# Substitutions in a minibinder against a Zoogloea phosphate-binding protein

A tryptophan in one of the target's helices marks this site, with an arginine, a serine, an isoleucine and a phenylalanine along the neighbouring turns and a loop rich in proline close by. The target is the phosphate ABC transporter substrate-binding protein from Zoogloea sp., and the binder is an 86-residue helical miniprotein.

Target sequence: MRLTDILCRLRKALPRALAPLVLLLAAHGAIAEEEMVVITNLENANAIDRAYVIKVYTGAVKGWPDGSPIFLLDYGQDSELRKIFYAKVIGKSPAAMRAIWSQNIFTGKAMPPRVTQEDNEMKRIVAGNRNAIGYIRASQIDRTIKVVDR

Starting binder: SEEERAREEFRKEMLLREIIKVGVLPYMRGEEVDEEKQEKEYEKLKKKLAKIDPKLVKNVEKLFEKTKNGSPSEAEEEFWDFLDKN

A model of the two together, with the target as the first chain:
Amino acid sequence: MRLTDILCRLRKALPRALAPLVLLLAAHGAIAEEEMVVITNLENANAIDRAYVIKVYTGAVKGWPDGSPIFLLDYGQDSELRKIFYAKVIGKSPAAMRAIWSQNIFTGKAMPPRVTQEDNEMKRIVAGNRNAIGYIRASQIDRTIKVVDR
Amino acid sequence: SEEERAREEFRKEMLLREIIKVGVLPYMRGEEVDEEKQEKEYEKLKKKLAKIDPKLVKNVEKLFEKTKNGSPSEAEEEFWDFLDKN
């Protein structure tokens, strides 16, 4: 094999594939915006609004409008989803929420939310429990759960 | 089945709440505890939970010992850590 044959093959094999891939990755990254939605069970006929959701997550109410008990779900304290939800939907910092729930527990007024780890677990528990309320990323909405008015 | 798992999750949550009320909240509140009465109810609830989630029972036992032997503020921190992990 001659050296000239090798150089000719290298010149023809000058790939420009990186630019299209980089553009594709950049476009995907720009789309990823975290919107959180409140979800309930499909068989839960209670109609609630954002003000009621805030009362639920601060422990101000423990029941649905029909008087049934709420199975309240949350994410872990280190969850980015939880940080987004409380900042944008509830309007309180993680520290403020910790103080609220510590007082609720200490006074015996309410029990804290059940912790779940990810959107799929949250959806599964809500889909299987008539009294459950939780939240997920909007991109994770499907027909197994009902979205509450924001 | 999905329905059976859902019912187990709800029962587990209700049992866990009762165990916390009996075994953890008194210590978080700094209350004097009738240990004989508490132990009877706590053991009864633990037996029910063991039929559903025996691994969770081990974690509940750890929480109970830490809260019983700690200050109210230490009991609260152990409780939040327990919830975050279980």

All structures and effects here are computed predictions, and none has been checked by experiment. The binder meets the target through helices 1 and 4. Each candidate is made from the current lead, initially the starting binder, and compared with it.

## p.Arg29Leu/p.Glu76Met

This pair is expected to hurt. In the current lead, Arg29 on helix 1 rests against the target's Phe106 and hydrogen-bonds to its backbone, while Glu76 on helix 4 bonds to the target's Ser102. Neither replacement suits those polar roles, though the candidate has no reliable placement that could confirm this.

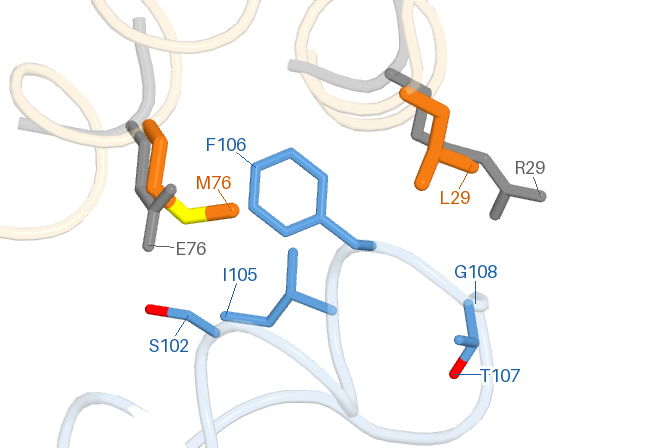
The p.Arg29Leu/p.Glu76Met substitutions near the target's Ser102 and Phe106, with old side chains gray, new ones orange and target residues blue. Dashes in these pictures mark polar contacts in a single prediction; the discussion ignores those that don't recur across predictions.

## p.Arg29Leu/p.Trp80Gln

Predicted affinity is much lower. Besides giving up the Arg29 hydrogen bond, this candidate removes the helix 4 indole that lies against the target's Arg98, Trp101, Ile105 and Pro112. Glutamine probably cannot cover that broad surface, but the complex is unresolved and the two losses cannot be separated.

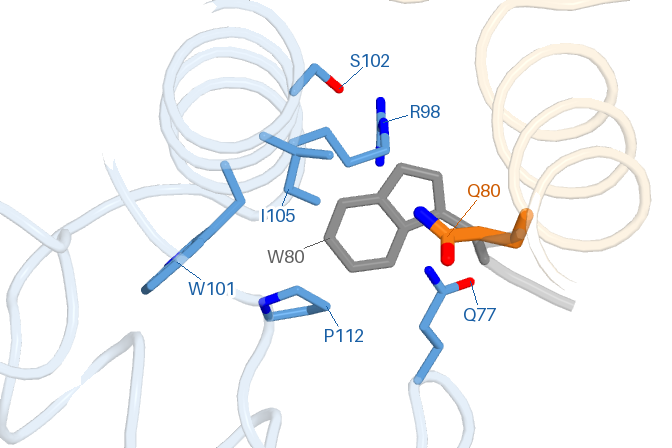
The p.Trp80Gln substitution with the target's Arg98, Trp101, Ile105 and Pro112.

## p.Arg17Lys/p.Glu76Arg

The predicted effect is negative. Arg17 on helix 1 leans on the target's Met111 and hydrogen-bonds to the backbone of Pro112. Lysine keeps the charge but lacks the guanidinium's reach and geometry, while arginine reverses the charge at binder position 76. Either could explain the uncertain docking.

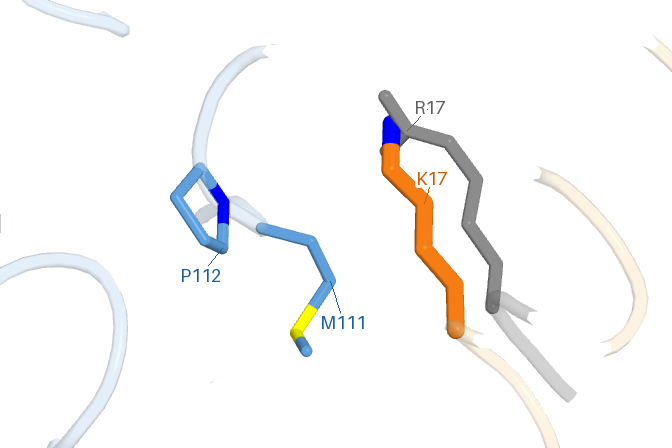
The p.Arg17Lys substitution beside the target's Met111 and Pro112.

## p.Phe10Pro

Proline here is expected to hurt. The binder's Phe10 sits against Phe71 on a target strand. Proline removes that aromatic contact and may also distort helix 1, and no dependable binding mode emerges.

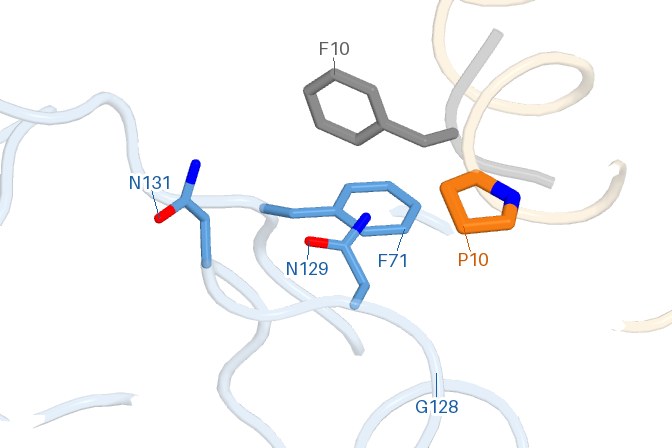
The p.Phe10Pro substitution near the target's Phe71, Gly128 and Asn129.

## p.Glu9Met/p.Glu13Met

With both methionines, predicted affinity is lower. These helix 1 glutamates each form a salt bridge to the target's Arg114, and Glu13 also touches Phe71. Leaving that arginine without its acidic partners is a plausible cause, although the candidate's position is too uncertain to inspect.

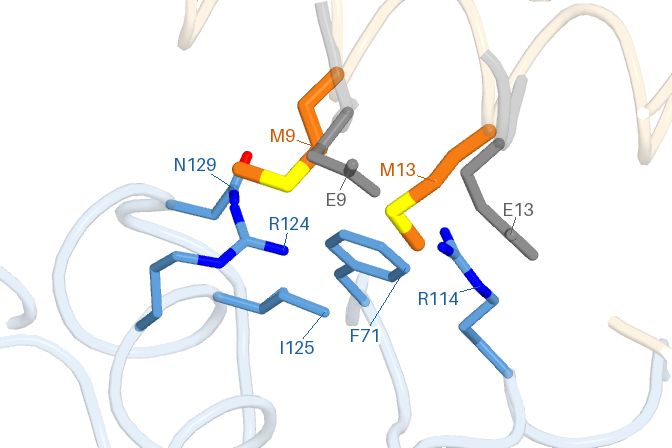
The p.Glu9Met/p.Glu13Met variant laid onto the earlier design's pose, near the target's Phe71 and Arg114.

## p.Glu76Phe

This substitution has a negative predicted effect and leaves the docking in doubt. A phenyl ring cannot accept the hydrogen bond that the binder's Glu76 takes from the target's Ser102. As the only change, it suggests that this spot prefers a polar partner.

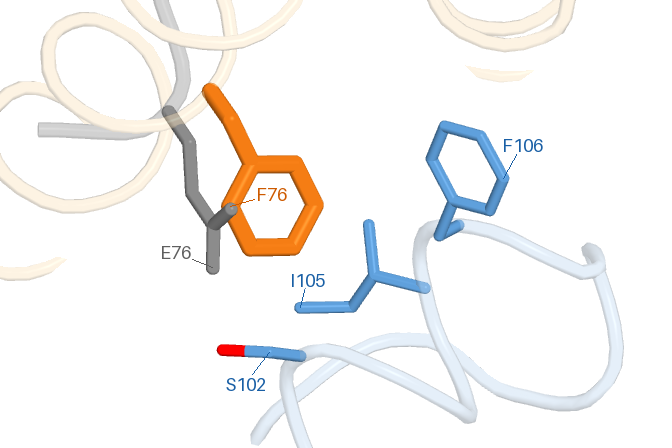
The p.Glu76Phe substitution beside the target's Ser102, Ile105 and Phe106.

## p.Arg17Tyr/p.Trp80Tyr

The two tyrosines are expected to hurt. One replaces the arginine that bonds to the target's Pro112 backbone, and the other offers a smaller ring to the surface around the target's Trp101. With no trustworthy complex, I cannot tell which matters more.

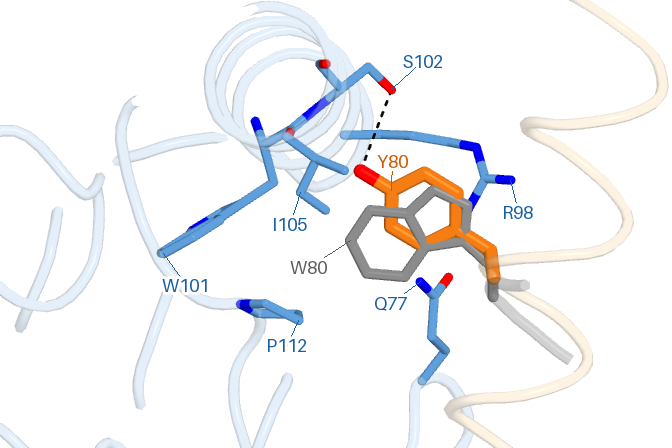
The p.Trp80Tyr substitution among the target's Arg98, Trp101, Ile105 and Pro112.

## p.Phe10Leu

Predicted affinity is lower, and the binder again lacks a settled position. Leucine is hydrophobic and comfortable in a helix, so the proline result need not reflect backbone strain alone. Together they suggest that the target's Phe71 favors an aromatic neighbour.

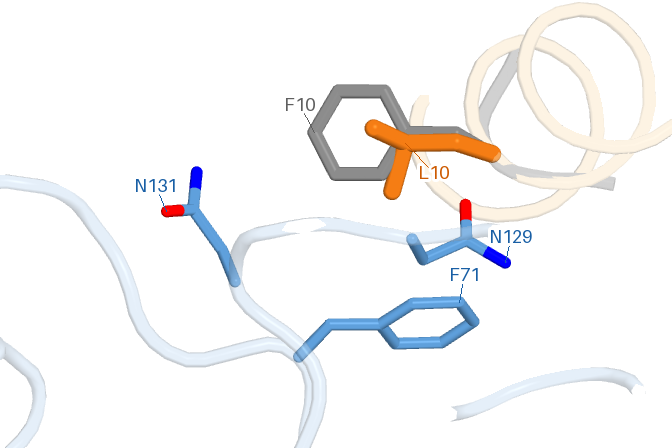
The p.Phe10Leu substitution near the target's Phe71 and Asn129.

## p.Met28Ile/p.Asp84Glu

The predicted effect is strongly positive, and this candidate becomes the current lead. Ile28 on helix 1 touches the target's Ile105, as methionine did. On helix 4, Glu84 keeps the aspartate's contact and backbone hydrogen bond with the target's Gln77 and now also reaches Gly76. A stiffer hydrophobe and a longer acid may each fit better, but these modest contact changes do not fully explain so large a gain.

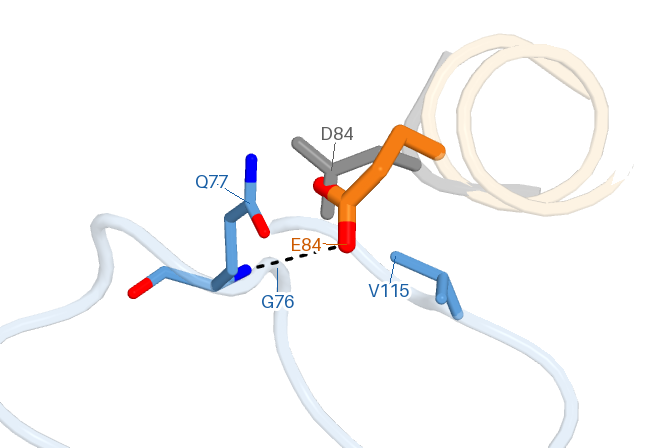
The p.Asp84Glu substitution beside the target's Gly76, Gln77 and Val115.

## p.Glu9Val/p.Phe79Leu

This pair is expected to help, and both substitutions are carried forward. Glu9 bridged to the target's Arg114 but also sat near its like-charged Glu121, whereas Val9 nestles against the target's Phe71 and Ile125. On helix 4, Leu79 retains the target's Ile105 and loses Pro112. Better hydrophobic fit and less repulsion at position 9 could explain the gain, though neither change is isolated. The Glu9 salt bridge appears dispensable while Glu13 remains.

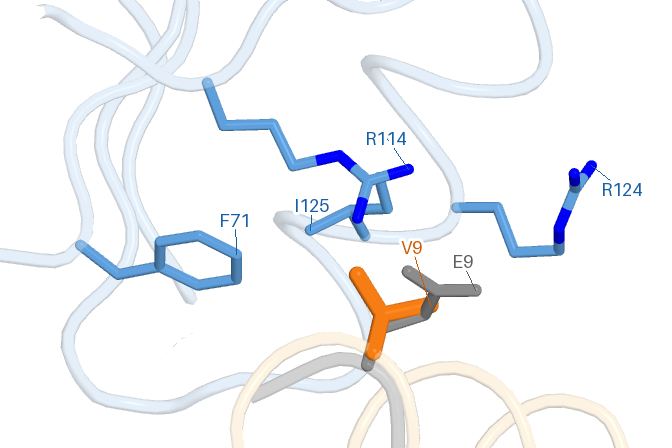
The p.Glu9Val substitution with the target's Phe71, Arg114, Arg124 and Ile125.

## p.Arg17Met/p.Glu76Gln

Here predicted affinity is far lower, with no credible placement. In the current lead, Arg17 hydrogen-bonds to the backbone of the target's Met111 and Pro112, which a methionine side chain cannot do. Gln76 could in principle still bond to the target's Ser102, so I suspect position 17, but the lost charge at 76 may count too.

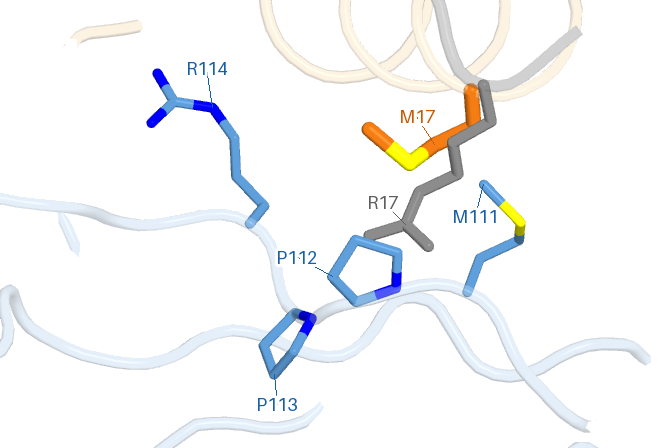
The p.Arg17Met substitution along the target's loop from Met111 to Arg114.

## p.Leu25Asp/p.Glu84Arg

These substitutions are expected to hurt badly. Leu25 on helix 1 touches the target's Met111, a poor neighbour for a carboxylate. Arginine at 84 puts a longer, oppositely charged side chain where glutamate fits the target's Gly76 and Gln77. Both explanations are inferences, since the complex is poorly defined.

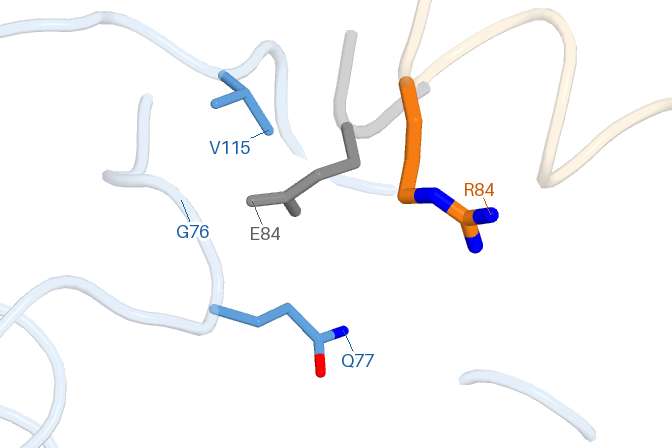
The p.Glu84Arg substitution near the target's Gly76, Gln77 and Val115.

## p.Ala6Val

Predicted affinity is higher, making this the current lead. Val6 on helix 1 keeps alanine's contact with the target's Gly128 and its backbone hydrogen bond to Asn129, and extends to Arg124. The binder's Arg5 also gains a salt bridge to the target's Glu121, although its Glu2 comes near that same acid. The extra bulk seems to seat this end of the helix better.

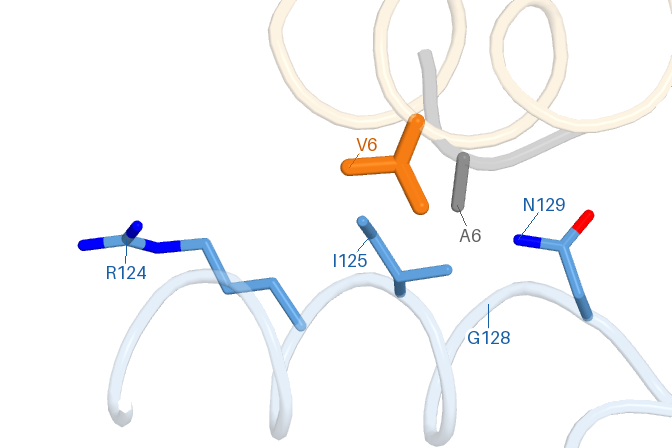
The p.Ala6Val substitution with the target's Arg124, Ile125, Gly128 and Asn129.

## p.Arg29Tyr/p.Glu84Tyr

The predicted effect is strongly negative, and the docking becomes unreliable. The binder's Arg29 and Glu84 both hydrogen-bond to target backbone, at Phe106 and Gln77 respectively. Rigid phenol rings probably cannot reproduce those geometries, though either substitution could dominate.

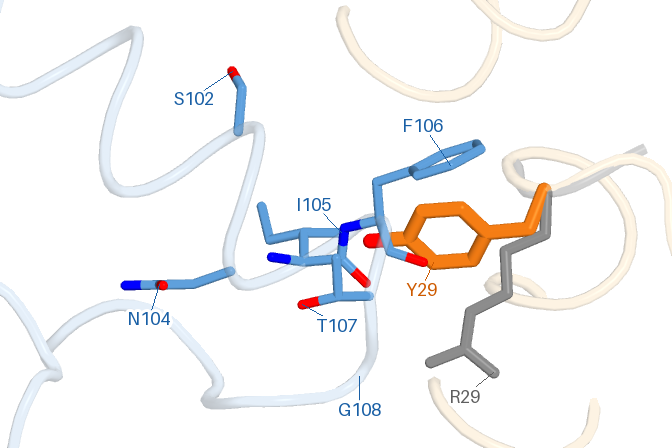
The p.Arg29Tyr variant laid onto the earlier design's pose, near the target's Ile105, Phe106 and Thr107.

## p.Glu77Asp/p.Trp80Ser

Shortening both helix 4 side chains is expected to hurt greatly. Aspartate may fall short of the salt bridge that Glu77 makes with the target's Arg98, and serine would leave the surface around the target's Trp101 largely uncovered. No firm pose is available, but every candidate lacking Trp80 has fared worse, always with a second change.

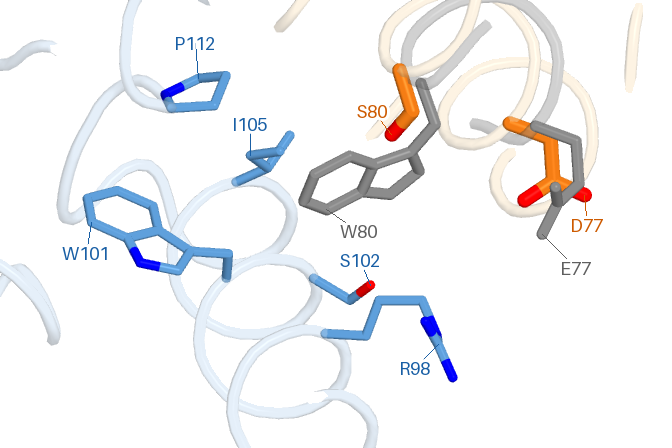
The p.Glu77Asp/p.Trp80Ser substitutions near the target's Arg98, Trp101, Ile105 and Pro112.

## p.Val6Leu

Predicted affinity is essentially unchanged, so valine stays. Leu6 keeps valine's contacts and adds the target's Ile125. Meanwhile the binder's Arg5 loses its bridge to the target's Glu121, Glu2 moves away from that acid, and Val9 loses touch with the target's Arg114. The gains and losses may simply cancel.

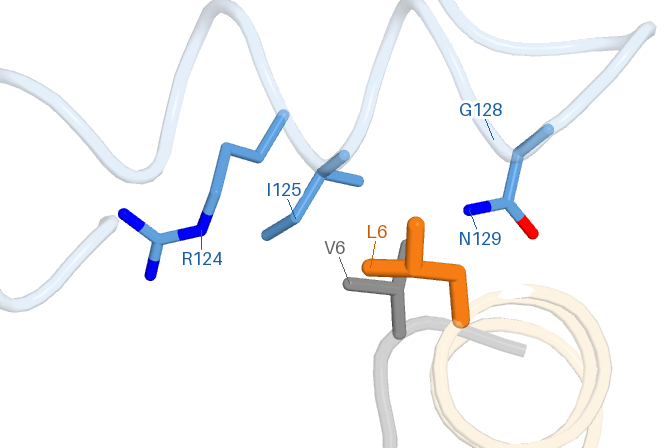
The p.Val6Leu substitution with the target's Arg124, Ile125, Gly128 and Asn129.

## p.Arg5Lys/p.Ile28Met

This candidate has a large negative predicted effect. Arg5 bridged to the target's Glu121, albeit near the like-charged Arg124, whereas Lys5 makes no consistent contact. Met28 still touches the target's Ile105. The binder also loses Glu2's salt bridge to Arg124, its closeness to Glu121, and the backbone hydrogen bond between Glu84 and the target's Gln117. Methionine at 28 is on the poorer side of both comparisons that change it, which hints at a preference for isoleucine without isolating one.

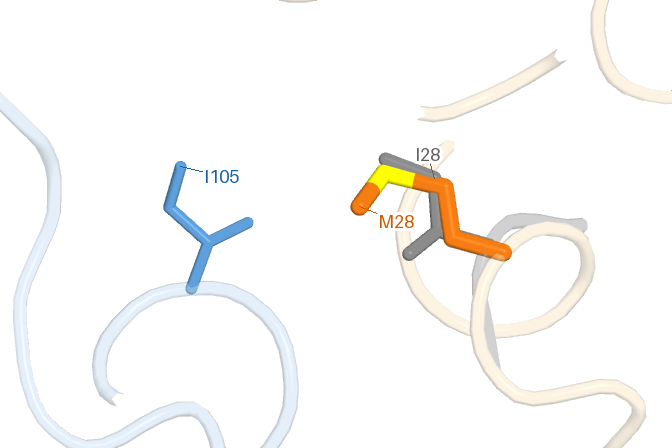
The p.Ile28Met substitution beside the target's Ile105.

## p.Glu76Leu

Leucine gives lower predicted affinity. It trades glutamate's contact and hydrogen bond with the target's Ser102 for contact with Ile105. The binder's Trp80 picks up a bond to Ser102, and its Glu2 leaves the target's Glu121, but these apparently do not compensate. As with phenylalanine, a hydrophobe seems a poor exchange for this acid.

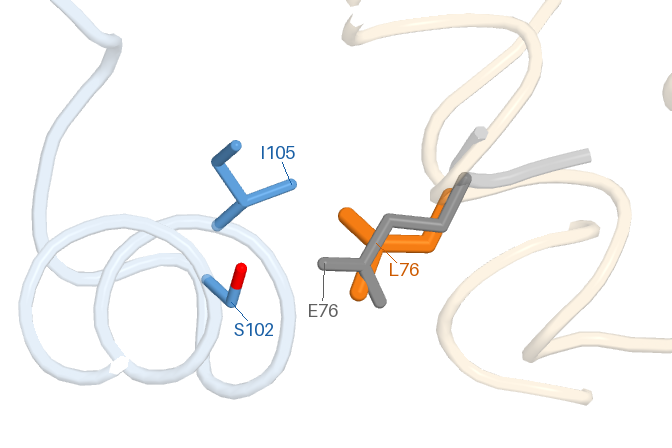
The p.Glu76Leu substitution beside the target's Ser102 and Ile105.

## The resulting design

The best design carries p.Ala6Val/p.Glu9Val/p.Met28Ile/p.Phe79Leu/p.Asp84Glu. Its predicted affinity is much higher than that of the starting binder, and its interface is modelled with confidence.

Final binder: SEEERVREVFRKEMLLREIIKVGVLPYIRGEEVDEEKQEKEYEKLKKKLAKIDPKLVKNVEKLFEKTKNGSPSEAEEELWDFLEKN

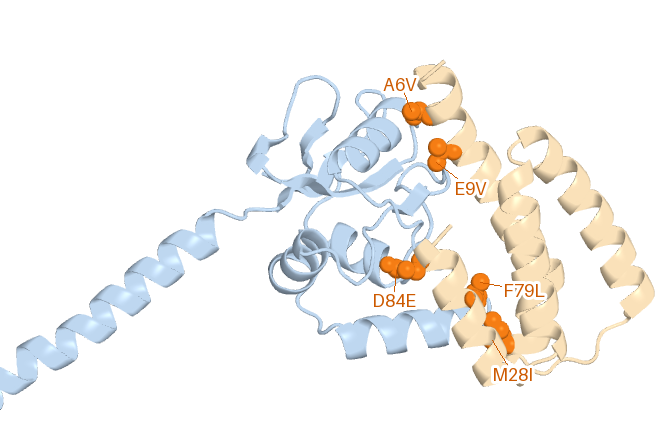
The whole final complex, with the target pale blue, the binder pale orange and side chains that differ from the start as orange spheres.

## What the target wants

Along binder helix 1, the predictions favor valine or leucine at 6 against the target's Arg124 and Gly128, and phenylalanine at 10 against Phe71. They also favor keeping Glu76 on helix 4 for the target's Ser102. Single substitutions support these preferences.

The other preferences come from paired changes and are less certain. The predictions favor Trp80 across the target's Arg98, Trp101, Ile105 and Pro112, with Ile28 and Leu79 also against Ile105, and Val9 between Phe71 and Ile125. They favor arginines at 17 and 29 to bond to target backbone at Met111, Pro112 and Phe106, and glutamate at 84 for Gln77. Binder residues Arg5, Glu13 and Glu77 supply complementary charges for the target's Glu121, Arg114 and Arg98.

The changes to avoid, on these predictions, are shrinking Trp80, removing the ring at 10, replacing the backbone-binding arginines, making position 76 hydrophobic, and putting an acid at 25 or a bulky side chain at 84.